# Fitting an antibody Fv to a DUF3127 protein

The target, a DUF3127 domain-containing protein from Eubacteriales (possibly just one domain): MKIYTELTQKVTVITKNATPYDVDGNKGITYRLVVMKDNDVEKIKVVDEKAYNMFQPGQEYLLTGEFDIRNARCGEWKVNGFKK

The starting Fv: VH: QVQLVQSGAEVKKPGASVKVSCKASGYTSTYPLLSWVRQAPGQGIEWMGWINLDSGSANYAQKVQGRVTMTTDRSTSTAYMDLRSLRSDDTAVYYCARLFGYYDNSSGGHSAEDVWGQGTTVTVSS VL: DVVMTQSPLSLPVTLGQPASISCRSSQSLDPRYADEFFNWFQQRPGQSPRRLIYKLSDRDSGVPDRFSGSGSGTDFTLKISRVEAEDVGFYYCMQLVKLPFTFGGGTKVEIK

A model of the two together, with the target as the first chain:
């Protein structure tokens, strides 16, 4: 079950990165935003390349995201877009 | 070539204000966050804050909060740092700098080369 | 504020010998962020600062491979494997994990 969320305040996306990985022959790309809110810097995963490509580094956004709940476990919160 | 060109040296008395300009020239329009830092004589470097050159939104270090205003003029590609109520310990070289940058390439790199202005010496003396 | 403490403050080095500069943070820099937002800068005499190392250990373009960065938690190190005359100047660490962003007090590298 996916839970969809949105932030109520803008954050600055300081930068973003796409990092290749290879785990036991399973290759992919991890997409991350580096964001600042108040006094803190945070790295947040993005669900896919489509959502990742929506962000311009250095700009402010009202982020939207999602996480999975499975067997009473909460998955990692991931960015899926932003609210205009 | 990205360049940041700053206004010339200033001599001020305590209690006055100074406004330092920083003009972007060359190809600089892709990343909007511009920092201001200062370096007192024989001292380390102090980050004063940044401004988003697109929105005009600024974030100030608490030590200078209330005395500093950062602004931008998009029509001239120029940023300004206005420091008020000057004290002798504000004597420093002031830099505008792009400390963060972004480009996306096949390596997945997110960091562009830093760019610094040449510095503006501000002397506050009674 | 996160206080960055550098040692030594002055580092006289014989040409061709290694140099090591330490930077210690007053707070643990979370490993999720420190490897992206911990930088080293060089300031040659009479010049503006220039970034040498970003993301803890990545060299900027044109930075010789004799420079290397490492560390975690509160302890970070810049190493120069063989000091050259052009390496004279000041070196600063910088954390970009918590506002305000803070620099170390600097280390002067000079040839003896």
């Amino acid at each position: 079950m996916k839970i969809y969320t949105e932030l109520t305040q803008k954050v600055t996306v300081i930068t973003k990165n796409a990092t290749p990985y290879d785990v036991d022959g399973n290759k992919g790309i991890t997409y991350r935003l580096v964001v600042m809110k108040d006094n803190d810097v945070e790295k947040i995963k993005v669900v896919d390349e489509k959502a990742y490509n929506m962000f311009q580094p250095g700009q402010e956004y009202l982020l939207t995201g999602e996480f999975d709940i499975r067997n009473a476990r909460c998955g990692e919160w991931k960015v899926n877009g932003f609210k205009k | 070539q990205v360049q940041l060109v700053q206004s010339g040296a200033e001599v001020k008395k305590p209690g006055a204000s100074v406004k330092v300009s920083c003009k972007a020239s060359g190809y600089t329009s892709t990343y909007p966050l511009l920092s201001w830092v200062r370096q007192a004589p024989g001292q380390g470097i102090e980050w004063m804050g940044w401004i988003n050159l697109d929105s005009g939104s600024a974030n100030y270090a608490q030590k200078v909060q209330g005395r500093v205003t950062m602004t931008t003029d998009r029509s001239t590609s120029t940023a300004y740092m206005d420091l008020r109520s000057l004290r002798s310990d504000d004597t420093a070289v002031y830099y505008c700098a792009r400390l963060f940058g972004y480009y996306d390439n096949s390596s997945g790199g997110h960091s562009a080369e830093d760019v610094w202005g040449q510095g503006t010496t501000v002397t506050v003396s009674s | 504020d996160v206080v960055m403490t550098q040692s030594p403050l002055s580092l006289p080095v014989t040409l061709g010998q290694p140099a090591s500069i330490s930077c210690r943070s007053s707070q643990s820099l979370d490993p999720r962020y420190a490897d992206e937002f911990f930088n080293w800068f060089q300031q040659r005499p009479g010049q503006s600062p220039r970034r040498l190392i970003y993301k803890l250990s990545d060299r900027d373009s044109g930075v010789p491979d004799r420079f290397s960065g490492s560390g975690s938690g509160t302890d970070f190190t810049l190493k120069i494997s063989r000091v050259e005359a052009e390496d004279v100047g000041f070196y600063y660490c910088m954390q970009l994990v918590k506002l305000p962003f803070t620099f170390g007090g600097g280390t002067k590298v000079e040839i003896k």

Initially, the heavy chain meets the target's Ile14 and Pro57–Gln59, while the light chain follows the target's Asn39–Lys43, a loop running into a strand. Numbering is sequential along each chain. Every structure and binding effect here is computed, not measured. Each variant is compared with the working design, the best so far.

## Around the target's Ile14 and Pro57

Problem: Heavy-chain Tyr31 hydrogen-bonds to the target's Ile14 backbone and packs against Ile14, Pro57 and Gly58; heavy-chain Asp104 grazes target Tyr52. What does Y31F + D104G do?

Solution: It is predicted to be severely damaging, with no reliable pose. Losing the tyrosine hydroxyl may matter, but so may glycine's flexibility.

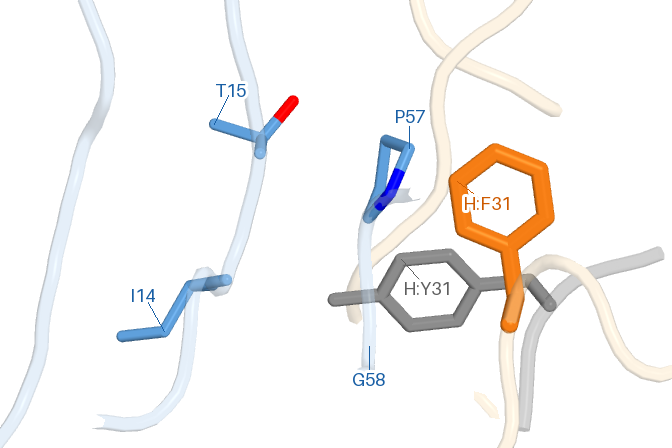
Heavy-chain Y31F near target Ile14, Pro57 and Gly58, with the old side chain gray, the new orange and target residues blue. These views use one predicted model apiece and draw its polar contacts as dashes; the text goes by what most predictions agree on, which may be fewer bonds.

Problem: Heavy-chain Asn59 brushes target Met36, heavy-chain Tyr102 rests on target Lys16 and Pro57, and heavy-chain His110 has no lasting contact. How does N59D + Y102F + H110Y fare?

Solution: It comes out far behind in the prediction. The pose is too uncertain to reveal why.

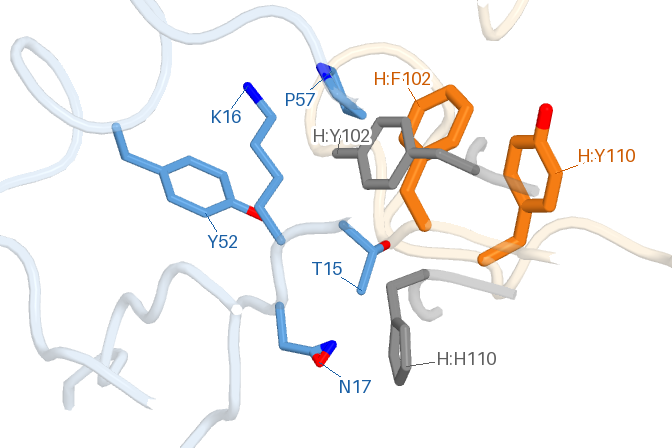
Heavy-chain Y102F + H110Y near target Lys16, Asn17 and Pro57.

Problem: Heavy-chain Asn52 and Asp54 hydrogen-bond to the target's Gly58 backbone and Gln59, respectively; light-chain Phe37 covers target Ile14, Val34 and Val41. What about heavy-chain N52D + D54I with light-chain F37W?

Solution: The variant is predicted to be highly damaging and has no dependable pose. Aspartate lacks asparagine's hydrogen-bond donor, isoleucine is nonpolar and tryptophan is bulkier; any could contribute.

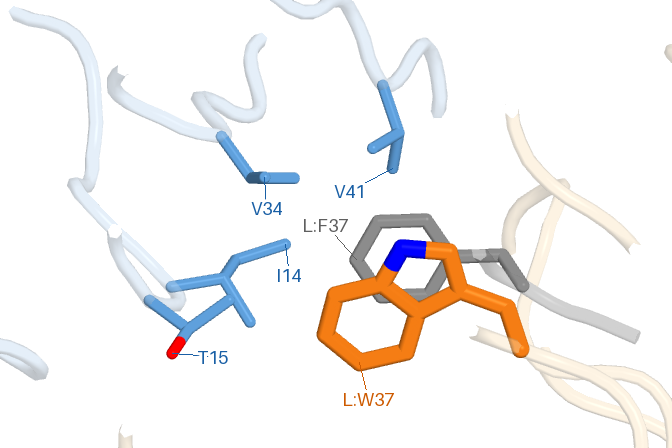
Light-chain F37W near target Ile14, Val34 and Val41.

Problem: Light-chain Leu99 packs against target Met36 and Asn39, bonding backbone to backbone with the latter; light-chain Phe101 skims target Val41. What if light-chain L99D + F101L accompanies Y31R, at the heavy-chain tyrosine bonded to target Ile14?

Solution: This falls far behind in the prediction, without a trustworthy pose. Aspartate may suit the target's nearby Asp38 and Asp40 poorly, though both aromatic rings also disappear.

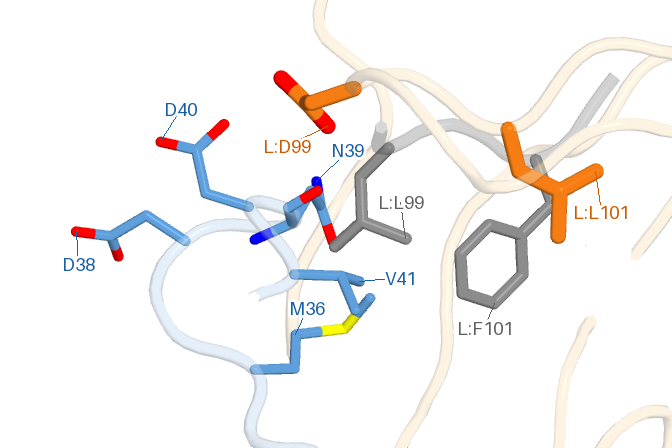
Light-chain L99D + F101L near target Met36, Asp38, Asn39, Asp40 and Val41.

Problem: Heavy-chain Pro32 lies against target Gly58. What follows from heavy-chain P32Y + Y102L + H110Y, which also replaces the ring on target Lys16 and Pro57 and the uninvolved histidine?

Solution: It is predicted to be very damaging, and no clear pose emerges. Proline may shape CDR-H1, but its role is not isolated.

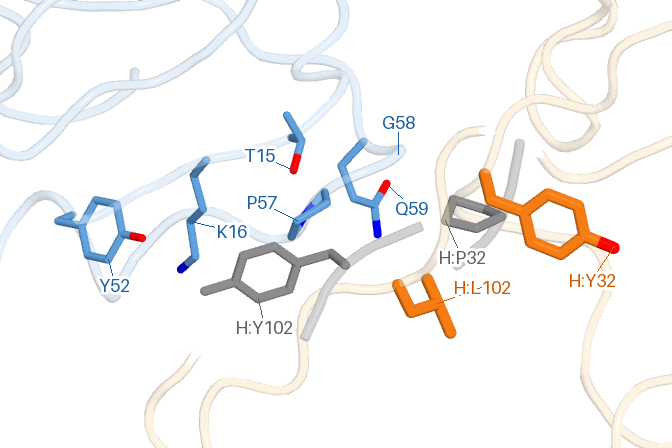
Heavy-chain P32Y + Y102L near target Lys16, Pro57 and Gly58.

## The target's Asn39–Lys43 stretch and Gly58 rim

Problem: Light-chain Tyr33 hydrogen-bonds to target Glu42 and packs against Glu42 and Lys43. Light-chain Glu36 salt-bridges target Lys43 and hydrogen-bonds to Asn17. How does light-chain Y33R + E36H fare with heavy-chain N59F, beside target Met36?

Solution: It comes out behind in the prediction. Light-chain Arg33 pairs with target Asp40, but light-chain His36 only packs against Lys43, and the phenylalanine hardly engages. The pose shifts, breaking heavy-chain contacts with target Gly58 and Gln59. The new salt bridge apparently cannot offset the losses.

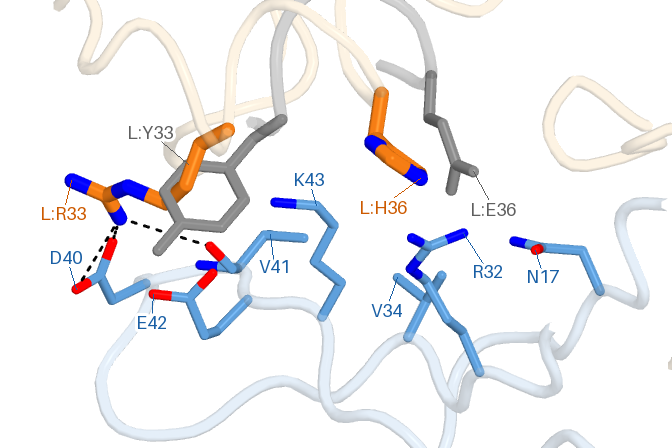
Light-chain Y33R + E36H near target Asp40, Glu42 and Lys43.

Problem: Light-chain Y33Q + E36R alters those same partners of target Glu42 and Lys43, and heavy-chain P32L replaces the proline on target Gly58. What happens?

Solution: The combination is predicted to be strongly damaging, leaving the pose unresolved. Repulsion between the arginine and target Lys43 is one plausible cause.

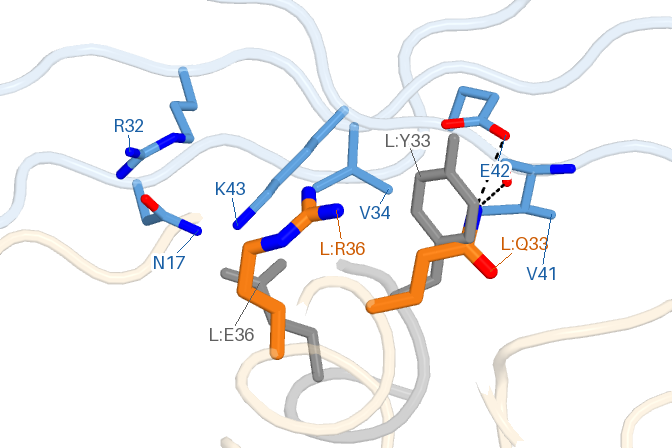
Light-chain Y33Q + E36R near target Asn17, Glu42 and Lys43.

Problem: Light-chain Val97 bonds backbone to backbone with target Val41; heavy-chain Ser55 grazes target Glu60, and heavy-chain Pro32 touches Gly58. Where does heavy-chain P32Q + S55H with light-chain V97F land?

Solution: Behind in the prediction. With no reliable pose, contacts cannot explain the result.

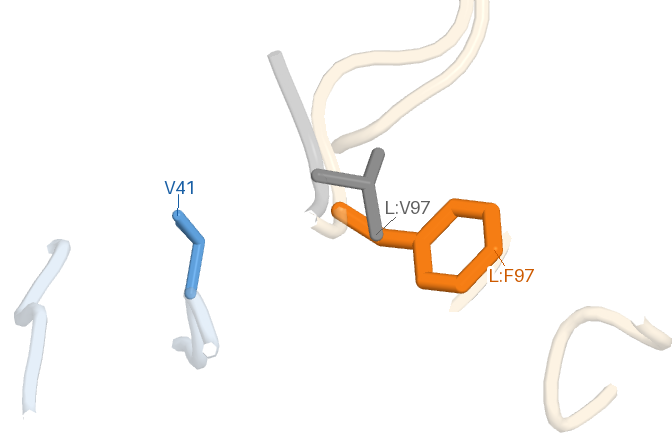
Light-chain V97F beside target Val41.

Problem: Light-chain Tyr33 engages target Glu42 and Lys43, and light-chain Leu99 engages target Met36 and Asn39. What does Y33Q + L99T do?

Solution: It is predicted to be advantageous and becomes the working design. Light-chain Gln33 keeps the Glu42 hydrogen bond, while light-chain Thr99 retains the backbone bond to Asn39 and adds a side-chain bond. Heavy-chain Asn52 also reaches target Gln59, and light-chain Phe101 packs against Val41. These gains plausibly outweigh the packing surrendered.

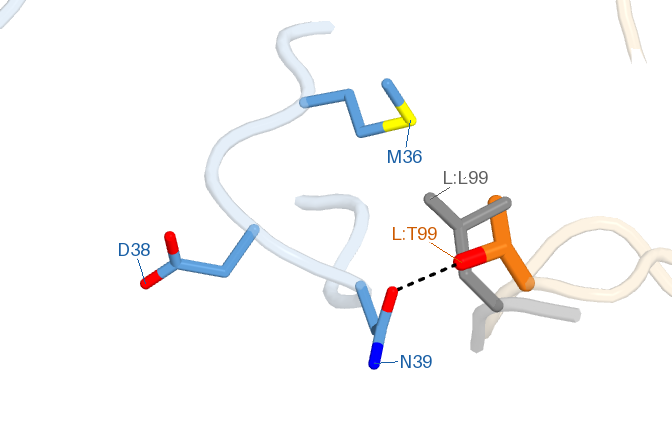
Light-chain L99T near target Met36, Asp38 and Asn39.

Problem: Heavy-chain Pro32 now touches target Gly58 and Gln59, heavy-chain Gly101 brushes Thr15, and light-chain Phe37 covers Val34 and Val41. How about heavy-chain P32Q + G101R with light-chain F37S?

Solution: This ends far behind in the prediction. The arginine's backbone bonds to target Thr15, but the glutamine and serine make no lasting contact, and heavy-chain Tyr31 loses its Ile14 bond. Uncovering the nonpolar valines is probably part of the cost.

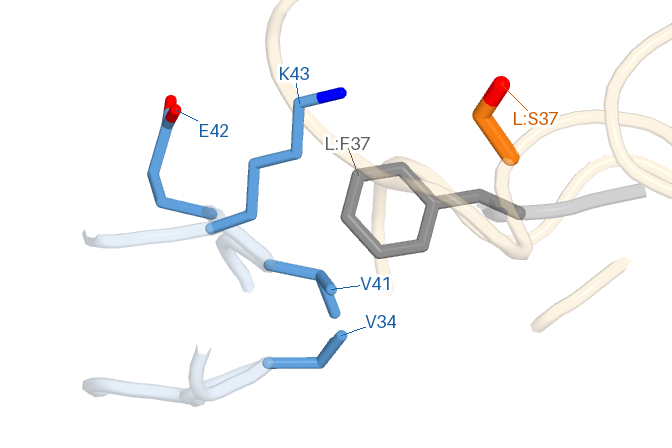
Light-chain F37S near target Val34 and Val41.

Problem: Heavy-chain Asp54 hydrogen-bonds to target Gln59, and light-chain Arg32 bonds through its backbone to target Lys43. What comes of heavy-chain D54S with light-chain R32T?

Solution: The pair is predicted to be damaging. Threonine preserves the backbone bond, but serine, perhaps too short, lets go of target Gln59. Heavy-chain Tyr31 again loses its Ile14 bond.

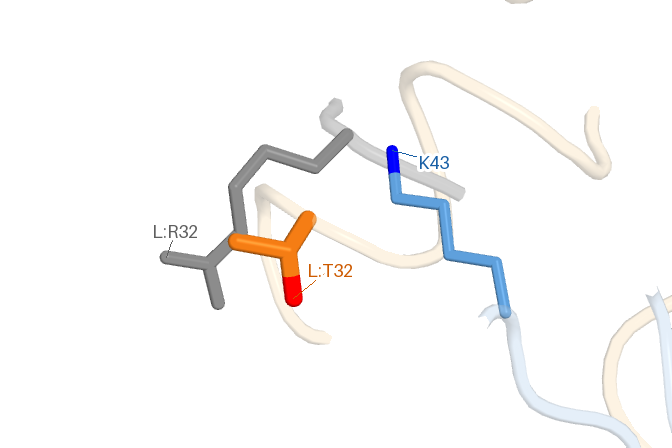
Light-chain R32T beside target Lys43.

## CDR-H3 and its neighbouring loops

Problem: Heavy-chain Gly101 skims target Thr15, heavy-chain Tyr103 has no lasting contact, and light-chain Thr99 hydrogen-bonds to target Asn39. How does heavy-chain G101A + Y103N with light-chain T99K compare?

Solution: It comes out ahead in the prediction, and all three changes carry forward. Light-chain Lys99 keeps the backbone bond and packs against target Met36 and Asn39; its charge may suit the nearby aspartates. The alanine and asparagine contribute little direct contact, but heavy-chain Trp50 and Tyr102 gain packing on target Thr12 and Thr15, respectively. Light-chain Glu36 loses its Asn17 bond. Credit cannot be divided.

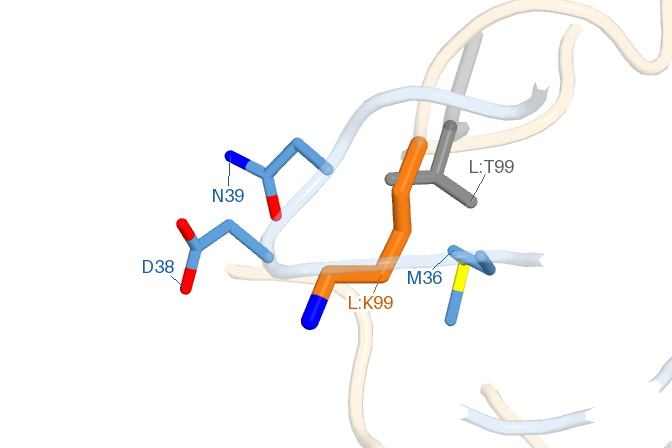
Light-chain T99K near target Met36, Asp38 and Asn39.

Problem: Heavy-chain Phe100 packs against target Ile14, heavy-chain Ser106 has no regular partner, and light-chain Val97 bonds to the target's Val41 backbone. What does heavy-chain F100L + S106I with light-chain V97G do?

Solution: It is predicted to be advantageous, giving a new working design. Leucine still covers target Ile14, and glycine keeps the backbone bond. The pose shifts, with heavy-chain Ile106 packing against target Ala18 and Ile29 and heavy-chain Tyr102 against Asn17. This added surface may outweigh lost contacts with target Thr12, Gly58 and Gln59.

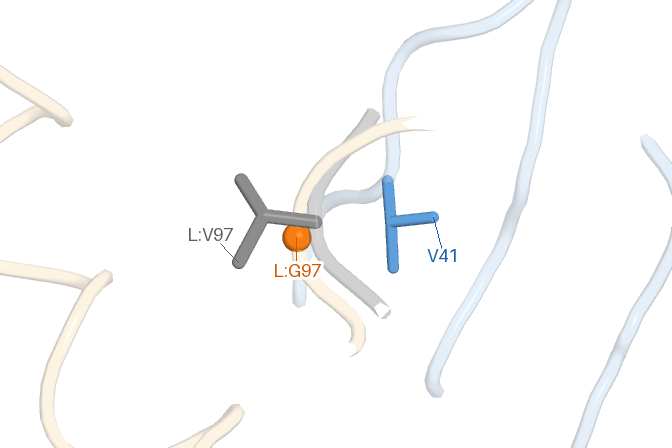
Light-chain V97G beside target Val41.

Problem: Heavy-chain Tyr31 bonds to target Ile14, heavy-chain Asn105 bonds to target Asn17, Thr19 and the Ala18 backbone, and heavy-chain Ile106 covers Ala18 and Ile29. What about Y31V + N105W + I106M?

Solution: The prediction puts it far behind. Valine disengages. Tryptophan keeps the backbone bond and packs against target Pro20 and Ile29, but forfeits the side-chain bonds; methionine touches Ala18 and Glu49. Light-chain Lys55 also loses target Thr19. Extra bulk seems a poor substitute for this polar network.

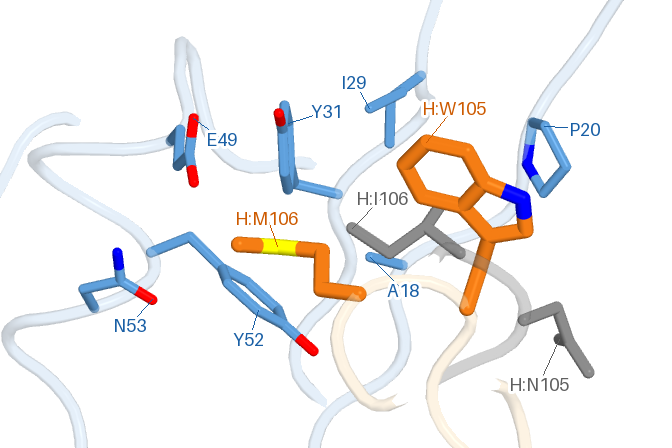
Heavy-chain N105W + I106M near target Ala18, Pro20, Ile29 and Glu49.

Problem: Heavy-chain His110 now rests on target Lys16, while light-chain Gln33 bonds to Glu42 and touches Lys43. How does heavy-chain H110S with light-chain Q33Y fare?

Solution: It is predicted to be damaging. Serine makes no lasting contact, and tyrosine keeps only the Lys43 packing. Heavy-chain Asp104 and Asn105 lose bonds to target Ala18 and Asn17, suggesting that the histidine may help position CDR-H3.

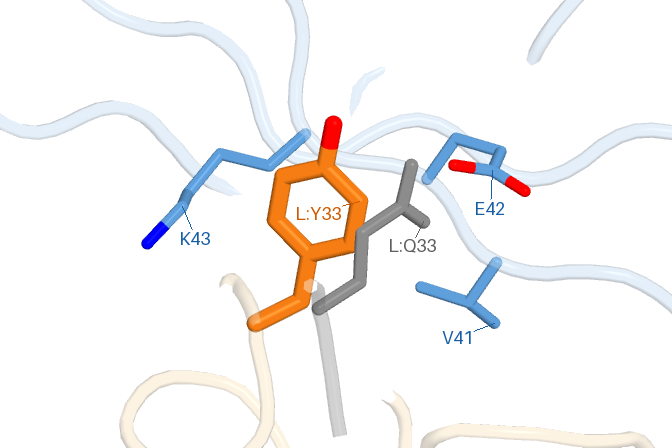
Light-chain Q33Y near target Val41, Glu42 and Lys43.

Problem: Heavy-chain Leu33 and Leu100 pack against target Ile14, with Leu33 also on Gly58. Heavy-chain Asp104 hydrogen-bonds to target Tyr52 and the Ala18 backbone. What follows from L33M + L100S + D104E?

Solution: It comes out far behind in the prediction. Methionine and glutamate only graze the target, serine disengages, and heavy-chain Tyr31 and Asn105 lose their bonds to Ile14 and Asn17. Both the nonpolar cover and aspartate's shorter reach may matter.

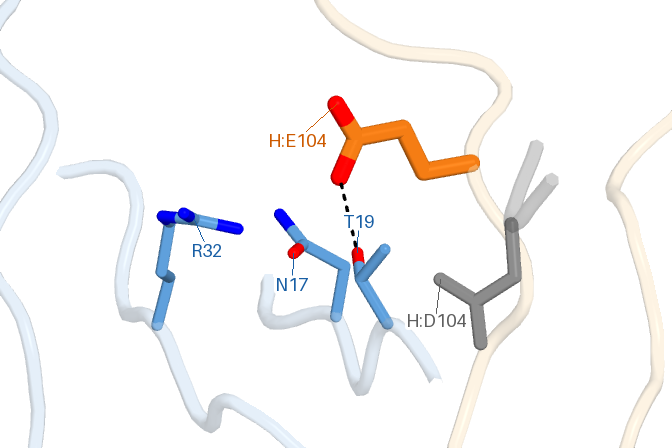
Heavy-chain D104E near target Asn17, Thr19 and Arg32, with the old binder laid onto the new pose.

## What this target wants

The best design carries heavy-chain F100L + G101A + Y103N + S106I and light-chain Y33Q + V97G + L99K. It comes out far ahead of the start in the prediction, with a confidently modelled interface.

Its sequence: VH: QVQLVQSGAEVKKPGASVKVSCKASGYTSTYPLLSWVRQAPGQGIEWMGWINLDSGSANYAQKVQGRVTMTTDRSTSTAYMDLRSLRSDDTAVYYCARLLAYNDNISGGHSAEDVWGQGTTVTVSS VL: DVVMTQSPLSLPVTLGQPASISCRSSQSLDPRQADEFFNWFQQRPGQSPRRLIYKLSDRDSGVPDRFSGSGSGTDFTLKISRVEAEDVGFYYCMQLGKKPFTFGGGTKVEIK

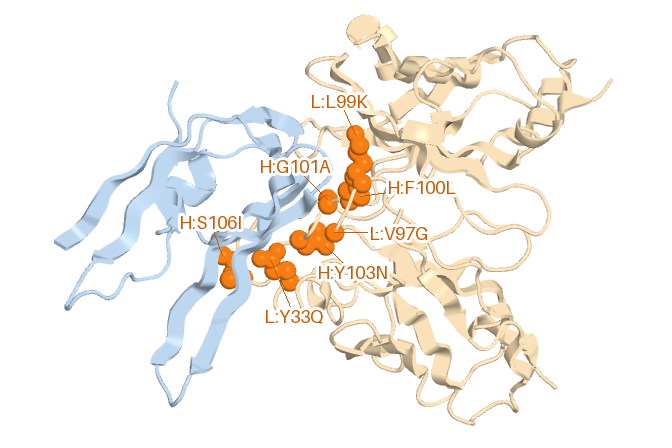
The final complex, with the target pale blue, the binder pale orange and side chains that differ from the start as orange spheres.

Because changes came in groups, individual preferences are inferences. The predictions favor nonpolar cover for the target's Ile14 (heavy-chain Leu33, Trp50 and Leu100), Val34 and Val41 (light-chain Phe37), and Ala18 and Ile29 (heavy-chain Ile106). They favor heavy-chain Tyr31 bonding to the Ile14 backbone, with heavy-chain Pro32 beside it. Along the target's Thr15–Thr19 strand, they favor heavy-chain Tyr102 and His110 for packing and the short, polar heavy-chain Asn103, Asp104 and Asn105 for hydrogen bonds, supported by light-chain Lys55.

Along the target's Asn39–Lys43, they favor backbone bonds from light-chain Gly97 and Lys99, light-chain Gln33 at Glu42, and complementary charges: light-chain Lys98 at Asp40 and Glu36 at Lys43.

They argue against serine on the nonpolar patches, a positive charge facing target Lys43, an acid beside target Asn39, and larger side chains in place of CDR-H3's short hydrogen-bonding ones.